A lysine on a strand of the target reaches toward a cluster of acidic side chains on the starting antibody. That target is the FAD-binding FR-type domain of nitrate reductase [NADPH] from Pichia angusta, and the binder is an Fv.

Target: RKWHKITLAEKEVISSDSRIFKFDLEHSEQLSGLPTGKHLFLRLKDSSGKYVMRAYTPKSSNSLRGRLEILIKVYFPNREYPNGGIMTNLIENLQVGNQIEVKGPVGEFEYV

Starting design: VH: QVQLVQSGAEVKKPGASVKVSCKASGYTFTDYEINWMRQAPGQGLEWMGWIDPDDDVTTYADKFQGRVTFTLDTSISTAYMELSRLRSDDTAVYYCARFHEGKEALDYWGQGTLVTVSS VL: DVVMTQSPLSLPVTLGQPASISCRSSQSLIDSMGKSLLHWYLQKPGQSPQLLIYLASNRASGVPDRFSGSGSGTDFTLKISRVEAEDVGVYYCMQDLETPATFGQGTKLEIK

Predicted complex (target, then binder):
């Protein structure tokens, strides 16, 4: 199970704090048994160069040709949580064309 | 059965370095991140950082940045933690632990390695 | 850093009686998928820590059903329905949402 680069292709705003982030995959992640009931890890660097990694469940999909879609609630800074969600604020600040890394949990049962 | 077996206890003087090994067995070594923790005598647990054995990416807690290095030898399924410029307050039991990605938790820990730093 | 505060720090219990340990975090531990990244460990005398509860409420393999975890966000509880002699040790909560991962101070459970 290896880290792969994915490219932000589109951000669809659903609500004030929820987005669908649509990433282009470099290869066909459309295999039957894509992580239904499993999660992926996303990884990117913060402003100090440290990696931040979090588990995400892809939006269920009959994959549309190498695209990964993830519904994410962004935890903006507020009085109760002064820093907000570090990972989700990093993702919210991505521009279309930026790359991040993904790793899948399906390594044990990747037979198609 | 998953096992993490660490190297034996060490006694060091201030200013020296120590390298602790953590040999994994019973699972595919490159599929799981290794975390390092320590526990000073009579104290709680302190997280030091992790290393991904797939691509050697590391994250160190700020407190240890610049003094600690995590490395791997995947041919023998072994992780290493090296701590330099030792001080007496580095006296602790050092643990490696495996991160289980499905549970998102440290599910197996090594037996611990006592490092004593004294003049 | 996220501060984890346990209470009580010392917990003498009569065999066969229930026990309850509280853990509070200085900020919410809910990730963007709605999971609380809070785990419980037991360190028996002379042993390394062992995983008891992961993601607030899930028992690890081999953990007796007298152990249960509950809570979400900032307030978490570990309960032992009936304390047995082998339950003696120090209990730690741990958060793994924000880097650095942090532990509570520990709760030492003893048989009185």
């Amino acid at each position: 199970r290896k880290w792969h680069k994915i490219t932000l292709a589109e951000k669809e705003v659903i609500s004030s704090d929820s987005r669908i982030f649509k990433f282009d995959l470099e290869h066909s992640e459309q295999l039957s048994g894509l992580p239904t009931g499993k999660h992926l890890f996303l990884r990117l660097k913060d402003s100090s160069g440290k990696y931040v990694m979090r588990a995400y469940t892809p939006k269920s999909s009959n994959s549309l040709r190498g695209r990964l879609e993830i519904l994410i609630k962004v935890y903006f800074p507020n009085r109760e949580y002064p820093n907000g969600g570090i990972m989700t604020n990093l993702i919210e600040n991505l521009q279309v064309g930026n790359q991040i890394e993904v790793k899948g949990p399906v390594g044990e049962f990747e037979y198609v | 059965q998953v096992q993490l077996v660490q190297s034996g206890a060490e006694v060091k003087k201030p200013g020296a370095s120590v390298k602790v090994s953590c040999k994994a067995s019973g699972y595919t070594f490159t599929d799981y991140e290794i975390n390092w923790m320590r526990q000073a005598p009579g104290q709680g647990l302190e997280w030091m950082g992790w290393i991904d054995p797939d691509d050697d990416v590391t994250t160190y807690a700020d407190k240890f940045q610049g003094r600690v290095t995590f490395t791997l030898d995947t041919s023998i399924s072994t992780a290493y933690m090296e701590l330099s410029r030792l001080r007496s307050d580095d006296t602790a039991v050092y643990y490696c632990a495996r991160f289980h990605e499905g549970k998102e938790a440290l599910d197996y820990w090594g037996q611990g390695t006592l490092v004593t730093v004294s003049s | 850093d996220v501060v984890m505060t346990q209470s009580p720090l010392s917990l003498p219990v009569t065999l066969g009686q229930p026990a309850s340990i509280s853990c509070r975090s200085s900020q919410s531990l809910i990730d963007s998928m709605g999971k609380s990244l809070l785990h419980w460990y037991l360190q028996k005398p002379g042993q390394s820590p062992q995983l008891l509860i992961y993601l607030a409420s899930n028992r690890a393999s081999g953990v007796p059903d007298r152990f249960s975890g509950s809570g979400s966000g900032t307030d978490f509880t570990l309960k032992i329905s009936r304390v047995e002699a082998e339950d003696v040790g120090v209990y730690y909560c741990m958060q793994d949402l924000e880097t650095p991962a942090t532990f509570g101070q520990g709760t030492k459970l003893e048989i009185k």

Every structure here, and the effect of every mutation, is inferred from computation rather than measured. Binder residues are marked HC (heavy chain) or LC (light chain) and numbered sequentially along each chain; unmarked residues, such as that lysine, Lys103, are the target's. Each mutant is made from the best design so far, the incumbent.

Would swapping the starting design for the HC D31Y, E33S, E101Y and G102T mutant improve our hit? No, a large setback is predicted. HC Glu33 and HC Glu101 both form salt bridges with Lys103, while HC Asp31 and HC Gly102 only graze the target. The mutant has no reliable pose. Losing acids around Lys103 is a plausible cause, though no mutation is isolated.

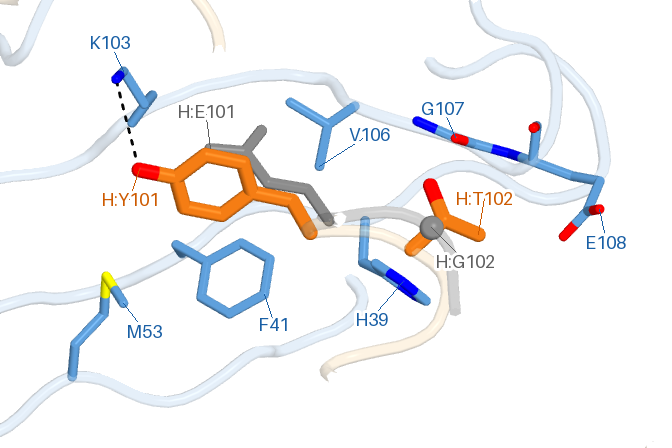
HC E101Y and G102T with His39, Phe41 and Lys103; close-ups show old side chains gray, new ones orange and target residues blue. Each close-up shows one of several predicted models, with close polar atoms joined by dashes; the text counts only contacts that most of the models share.

How does HC E33F with LC L97F compare with the incumbent? It matches closely in predicted affinity and is not kept. HC Phe33 still rests against Met53 but gives up the Lys103 salt bridge, so that bridge appears dispensable. LC Phe97 retains the backbone hydrogen bond to Arg54 and adds packing against it.

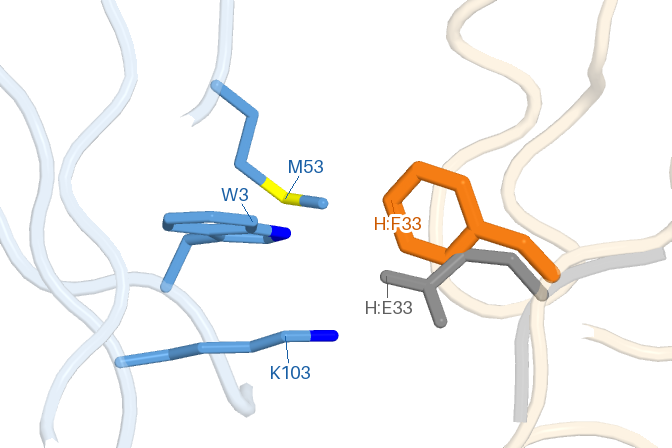
HC E33F with Trp3, Met53 and Lys103.

Might HC D52I with LC I30M, D31M and E98R bind more poorly? Yes, far poorer binding is expected, with no trustworthy pose. Isoleucine cannot reproduce HC Asp52's hydrogen bond to Trp3 or its salt bridge to Lys103, and LC E98R puts a positive charge where an acid pairs with Arg54. LC Ile30 and LC Asp31 have only marginal contacts to lose.

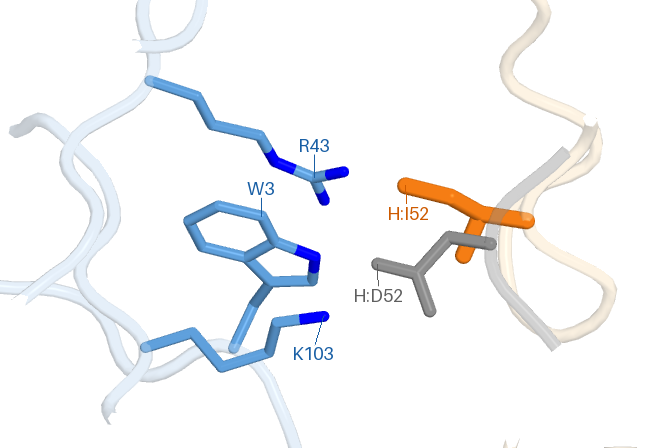
HC D52I with Trp3, Arg43 and Lys103.

Would HC D52I with LC D31L, S32F and K35F improve on the incumbent? No, a large setback is predicted, and the binder cannot be placed with confidence. HC Asp52's polar contacts go again, while lightly touching polar residues in CDR-L1 become bulky and hydrophobic. Either change could be responsible.

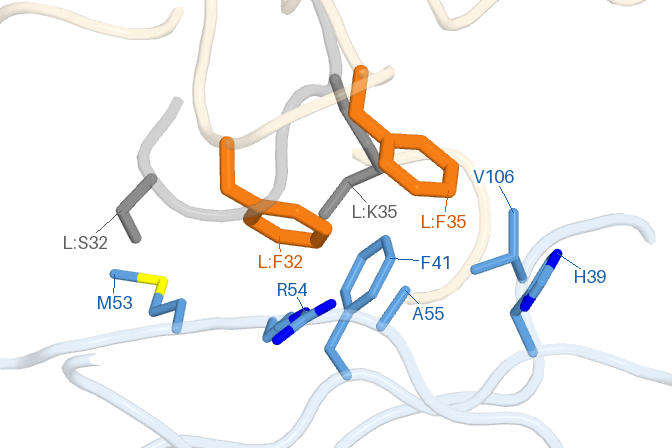
LC S32F and K35F with Phe41, Met53 and Arg54, the old binder overlaid on the new pose.

Where does LC S32G with LC L97F stand against the incumbent? It is about level in predicted affinity, so the incumbent stays. LC Gly32 skims the same patch around Tyr56 and Tyr75 as the serine, whose hydroxyl thus seems to add little. LC Phe97 reaches Gly85 and Ile86, but LC Gln27 loses its packing against Tyr81.

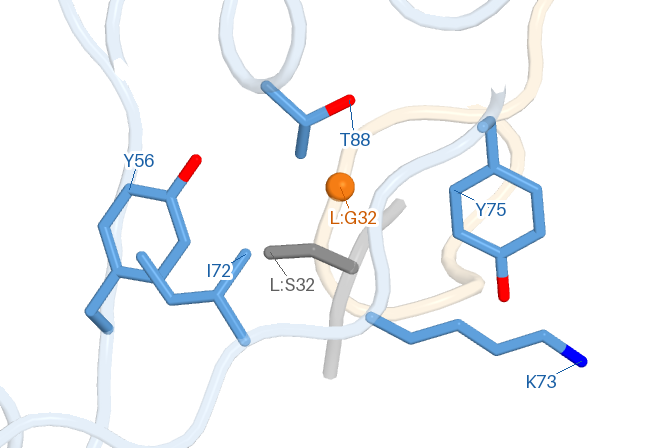
LC S32G with Tyr56, Tyr75 and Thr88.

Should we expect weaker binding from HC D55V with LC M33E? Yes, much weaker binding is predicted, without a dependable pose. Valine removes HC Asp55's salt bridge to Arg43, and glutamate puts a charge where LC Met33 lies against Tyr56 and Thr57. The two effects cannot be separated.

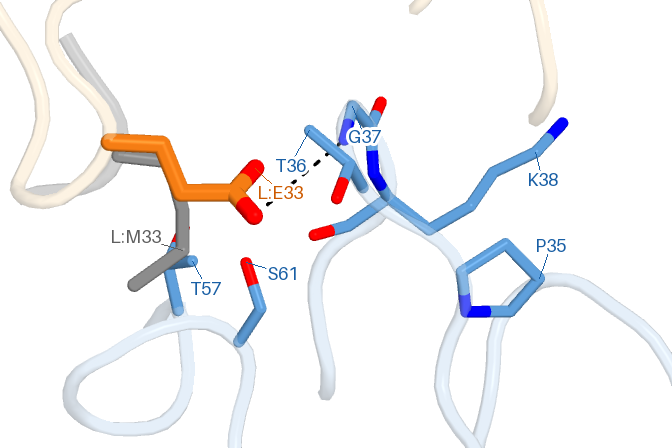
LC M33E with Thr36, Lys38 and Thr57, the old binder overlaid on the new pose.

Would adopting LC Q27I and D31M improve our hit? No, a setback is predicted. LC Ile27 only brushes Tyr81, where the glutamine packs. LC Met31 gains contact with Arg54 and a backbone hydrogen bond to Tyr75, but HC Tyr60 loses its backbone bond to Lys50. The new contacts apparently fail to cover the losses.

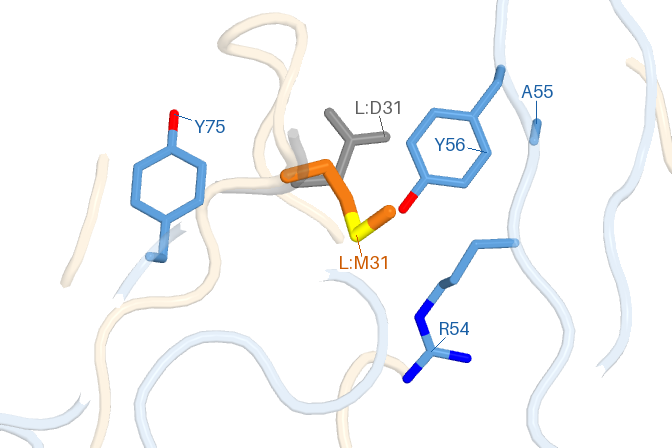
LC D31M with Arg54, Tyr56 and Tyr75.

How does HC D55M with LC I30L measure up? It falls far short in predicted affinity, and its pose is uncertain. LC I30L is a conservative change at a residue that hardly meets Tyr75. Suspicion therefore falls on HC D55M, which again removes the charge paired with Arg43.

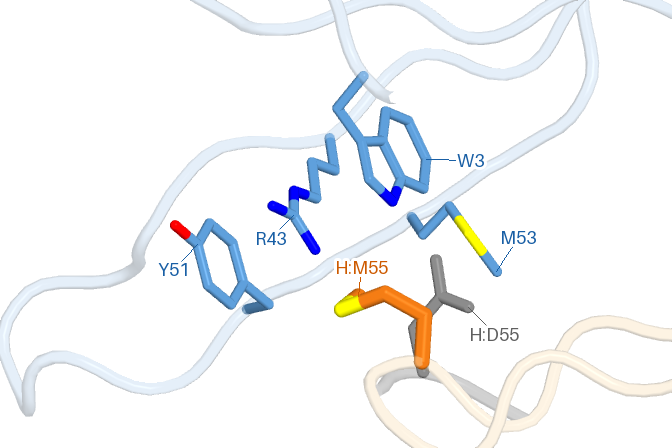
HC D55M with Trp3, Arg43 and Tyr51, the old binder overlaid on the new pose.

Might HC D54Q, D55Q and E101S with LC Q27Y bind more poorly? Yes, far poorer binding is expected, and no convincing pose emerges. Glutamine and serine can hydrogen bond, but lack the charges that pair HC Asp55 with Arg43 and HC Glu101 with Lys103. Polarity alone may be insufficient, although the residues touching Lys2 and Tyr81 also change.

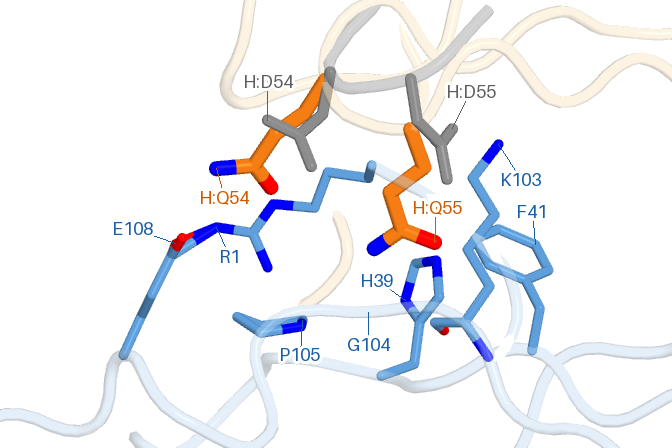
HC D54Q and D55Q with Arg1, Phe41 and Lys103, the old binder overlaid on the new pose.

Would switching to HC D54W and E101V help? No, a large setback is predicted, with no reliable placement. Valine is too short and apolar to copy HC Glu101, which lies across Phe41 and pairs with Lys103. Tryptophan also adds considerable bulk where HC Asp54 meets Lys2.

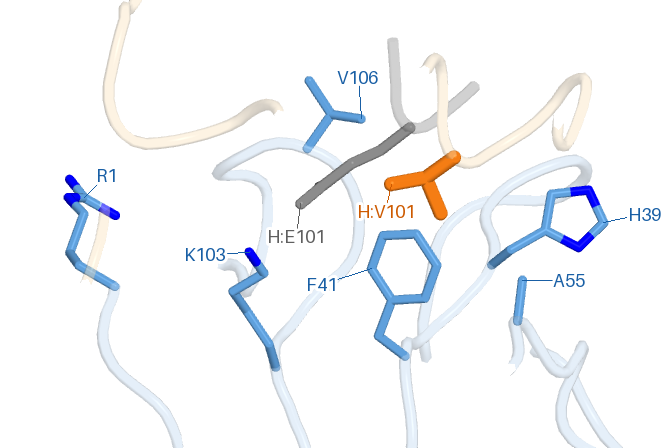
HC E101V with His39, Phe41 and Lys103.

How does HC E33Y with LC L97Q compare? It matches the incumbent closely in modelled affinity and is set aside. HC Tyr33 keeps the Met53 contact without the Lys103 salt bridge, again suggesting room for a ring. LC Gln97 preserves the hydrogen bond to Arg54, which comes from its backbone.

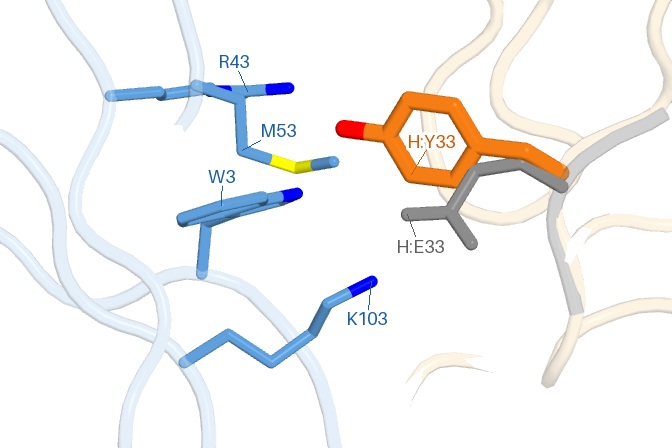
HC E33Y with Trp3, Met53 and Lys103.

Might LC S32G with LC G34D weaken binding? No, this mutant is predicted to bind better and becomes the incumbent. LC Gly32 keeps its light contacts, and LC Asp34 just reaches Tyr75. Elsewhere, LC Ile30 settles against Tyr75 and HC Glu104 against Ala55, while LC Glu98 loses its Arg54 salt bridge. The mutated residues' own contacts explain little; moving the glycine may let the loop sit differently.

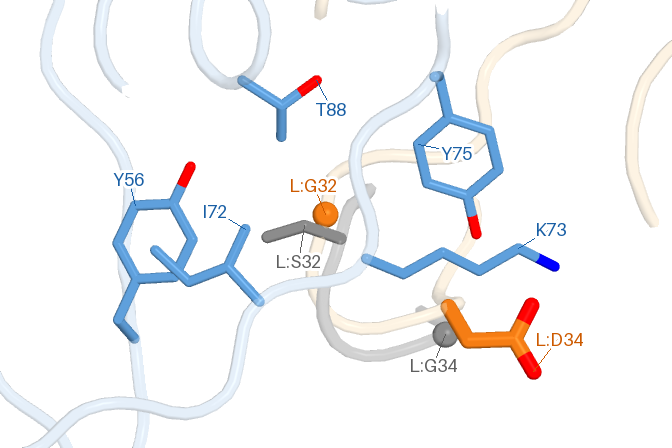
LC S32G and G34D with Tyr56, Lys73 and Tyr75.

Would trading the incumbent for HC E33F and V57E with LC M33D and L97F improve our hit? Yes, an improvement is predicted, and all four carry forward. LC Asp33 keeps the Tyr56 contact and adds a hydrogen bond to the Thr57 backbone. HC Phe33 exchanges the Lys103 bridge for packing against Trp3, LC Phe97 meets Ile86, and HC Glu57 retains Tyr51 but leaves Arg43. The phenylalanines made no clear difference earlier, hinting at a role for the new acids, but the background has changed too.

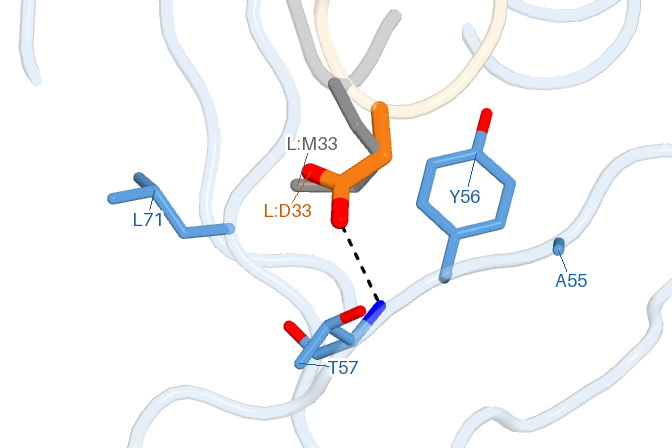
LC M33D with Ala55, Tyr56 and Thr57.

How does LC D31E with LC F97L fare against this incumbent? It falls short in predicted affinity. LC Asp31 now pairs with Arg54 and hydrogen bonds to the backbone of Ile86, Met87 and Thr88, a helix start of the kind that suits a carboxylate. LC Glu31 keeps these interactions, whereas LC Leu97 loses Ile86. That lost packing, or strain from the longer acid, could explain the drop.

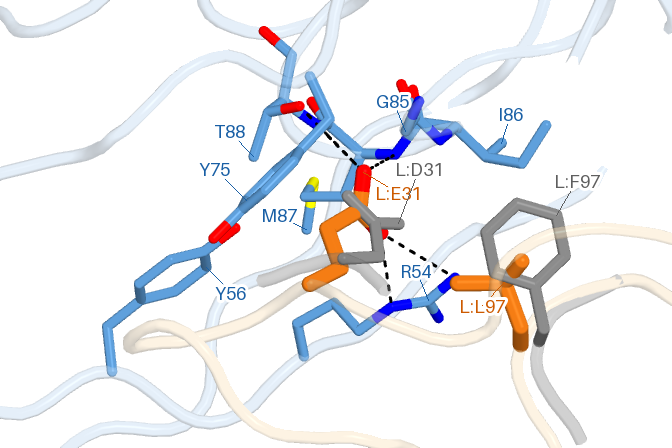
LC D31E and F97L with Arg54, Ile86, Met87 and Thr88.

Might HC G102A with LC E98Q bind more poorly? No, slightly better binding is expected, and both mutations are kept. Where glycine only grazes the surface, HC Ala102 nestles against His39, Val106 and Gly107. LC Gln98 packs against Ile86, replacing an acid that no longer has a salt bridge. Either snugger fit may supply the small gain.

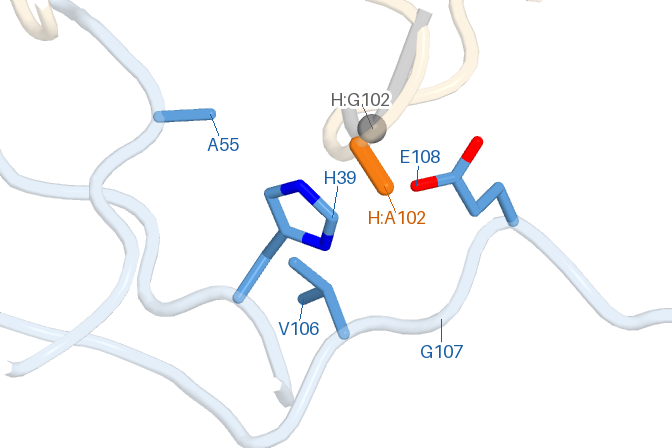
HC G102A with His39, Val106 and Gly107.

Would HC Y32N with HC A102N be a step up? No, a setback is predicted. HC Asn32 loses the tyrosine's faint contact with Glu110, and HC Asn102 keeps Gly107 but no longer packs against His39 or Val106. A larger, polar side chain may fit that spot less well than a methyl group.

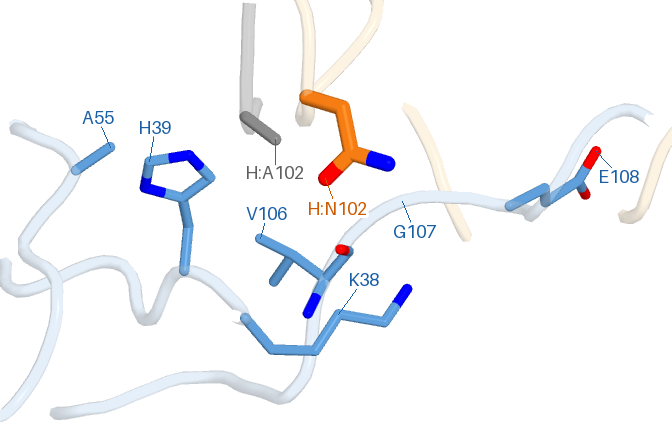
HC A102N with His39, Val106 and Gly107.

The best design overall carries HC E33F, V57E and G102A with LC S32G, M33D, G34D, L97F and E98Q. It is predicted to bind far better than the start, with moderate confidence in the modelled interface.

Final design: VH: QVQLVQSGAEVKKPGASVKVSCKASGYTFTDYFINWMRQAPGQGLEWMGWIDPDDDETTYADKFQGRVTFTLDTSISTAYMELSRLRSDDTAVYYCARFHEAKEALDYWGQGTLVTVSS VL: DVVMTQSPLSLPVTLGQPASISCRSSQSLIDGDDKSLLHWYLQKPGQSPQLLIYLASNRASGVPDRFSGSGSGTDFTLKISRVEAEDVGVYYCMQDFQTPATFGQGTKLEIK

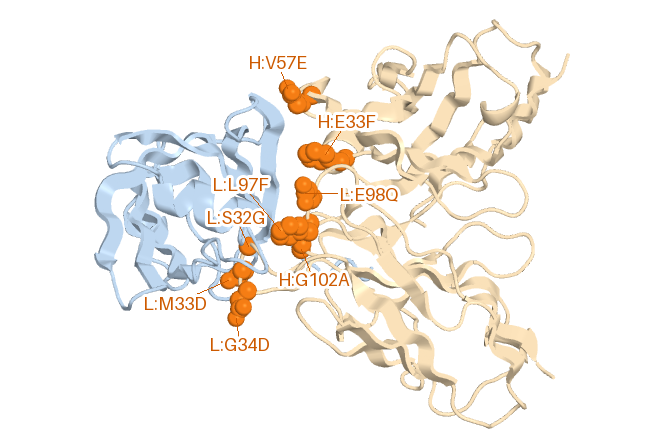
The final complex, with the target pale blue, the binder pale orange and the changed side chains as orange spheres.

The predictions favor a binder that meets this target's basic residues with acids: HC Asp55 at Arg43, HC Glu101 at Lys103, and LC Asp31 at Arg54 and the nearby helix backbone. They also favor keeping HC Asp52 by Trp3. In CDR-L1, the preferred combination is LC Gly32 followed by LC Asp33 and LC Asp34, whose acids end up hydrogen bonded to the Thr57 backbone and Tyr75.

For packing, the favored design uses a small HC Ala102 against His39 and Val106, an aromatic HC Phe33 against Trp3, Phe41 and Met53, and LC Phe97 with a neutral LC Gln98 against Ile86. These arrived in combinations, so their individual worth is uncertain. The predictions argue against stripping the charge from HC Asp52, HC Asp55 or HC Glu101: every mutant that does so fares far worse, though always alongside other mutations. They also give reason to be wary of hydrophobic replacements for LC Asp31 and of a larger polar residue at HC position 102.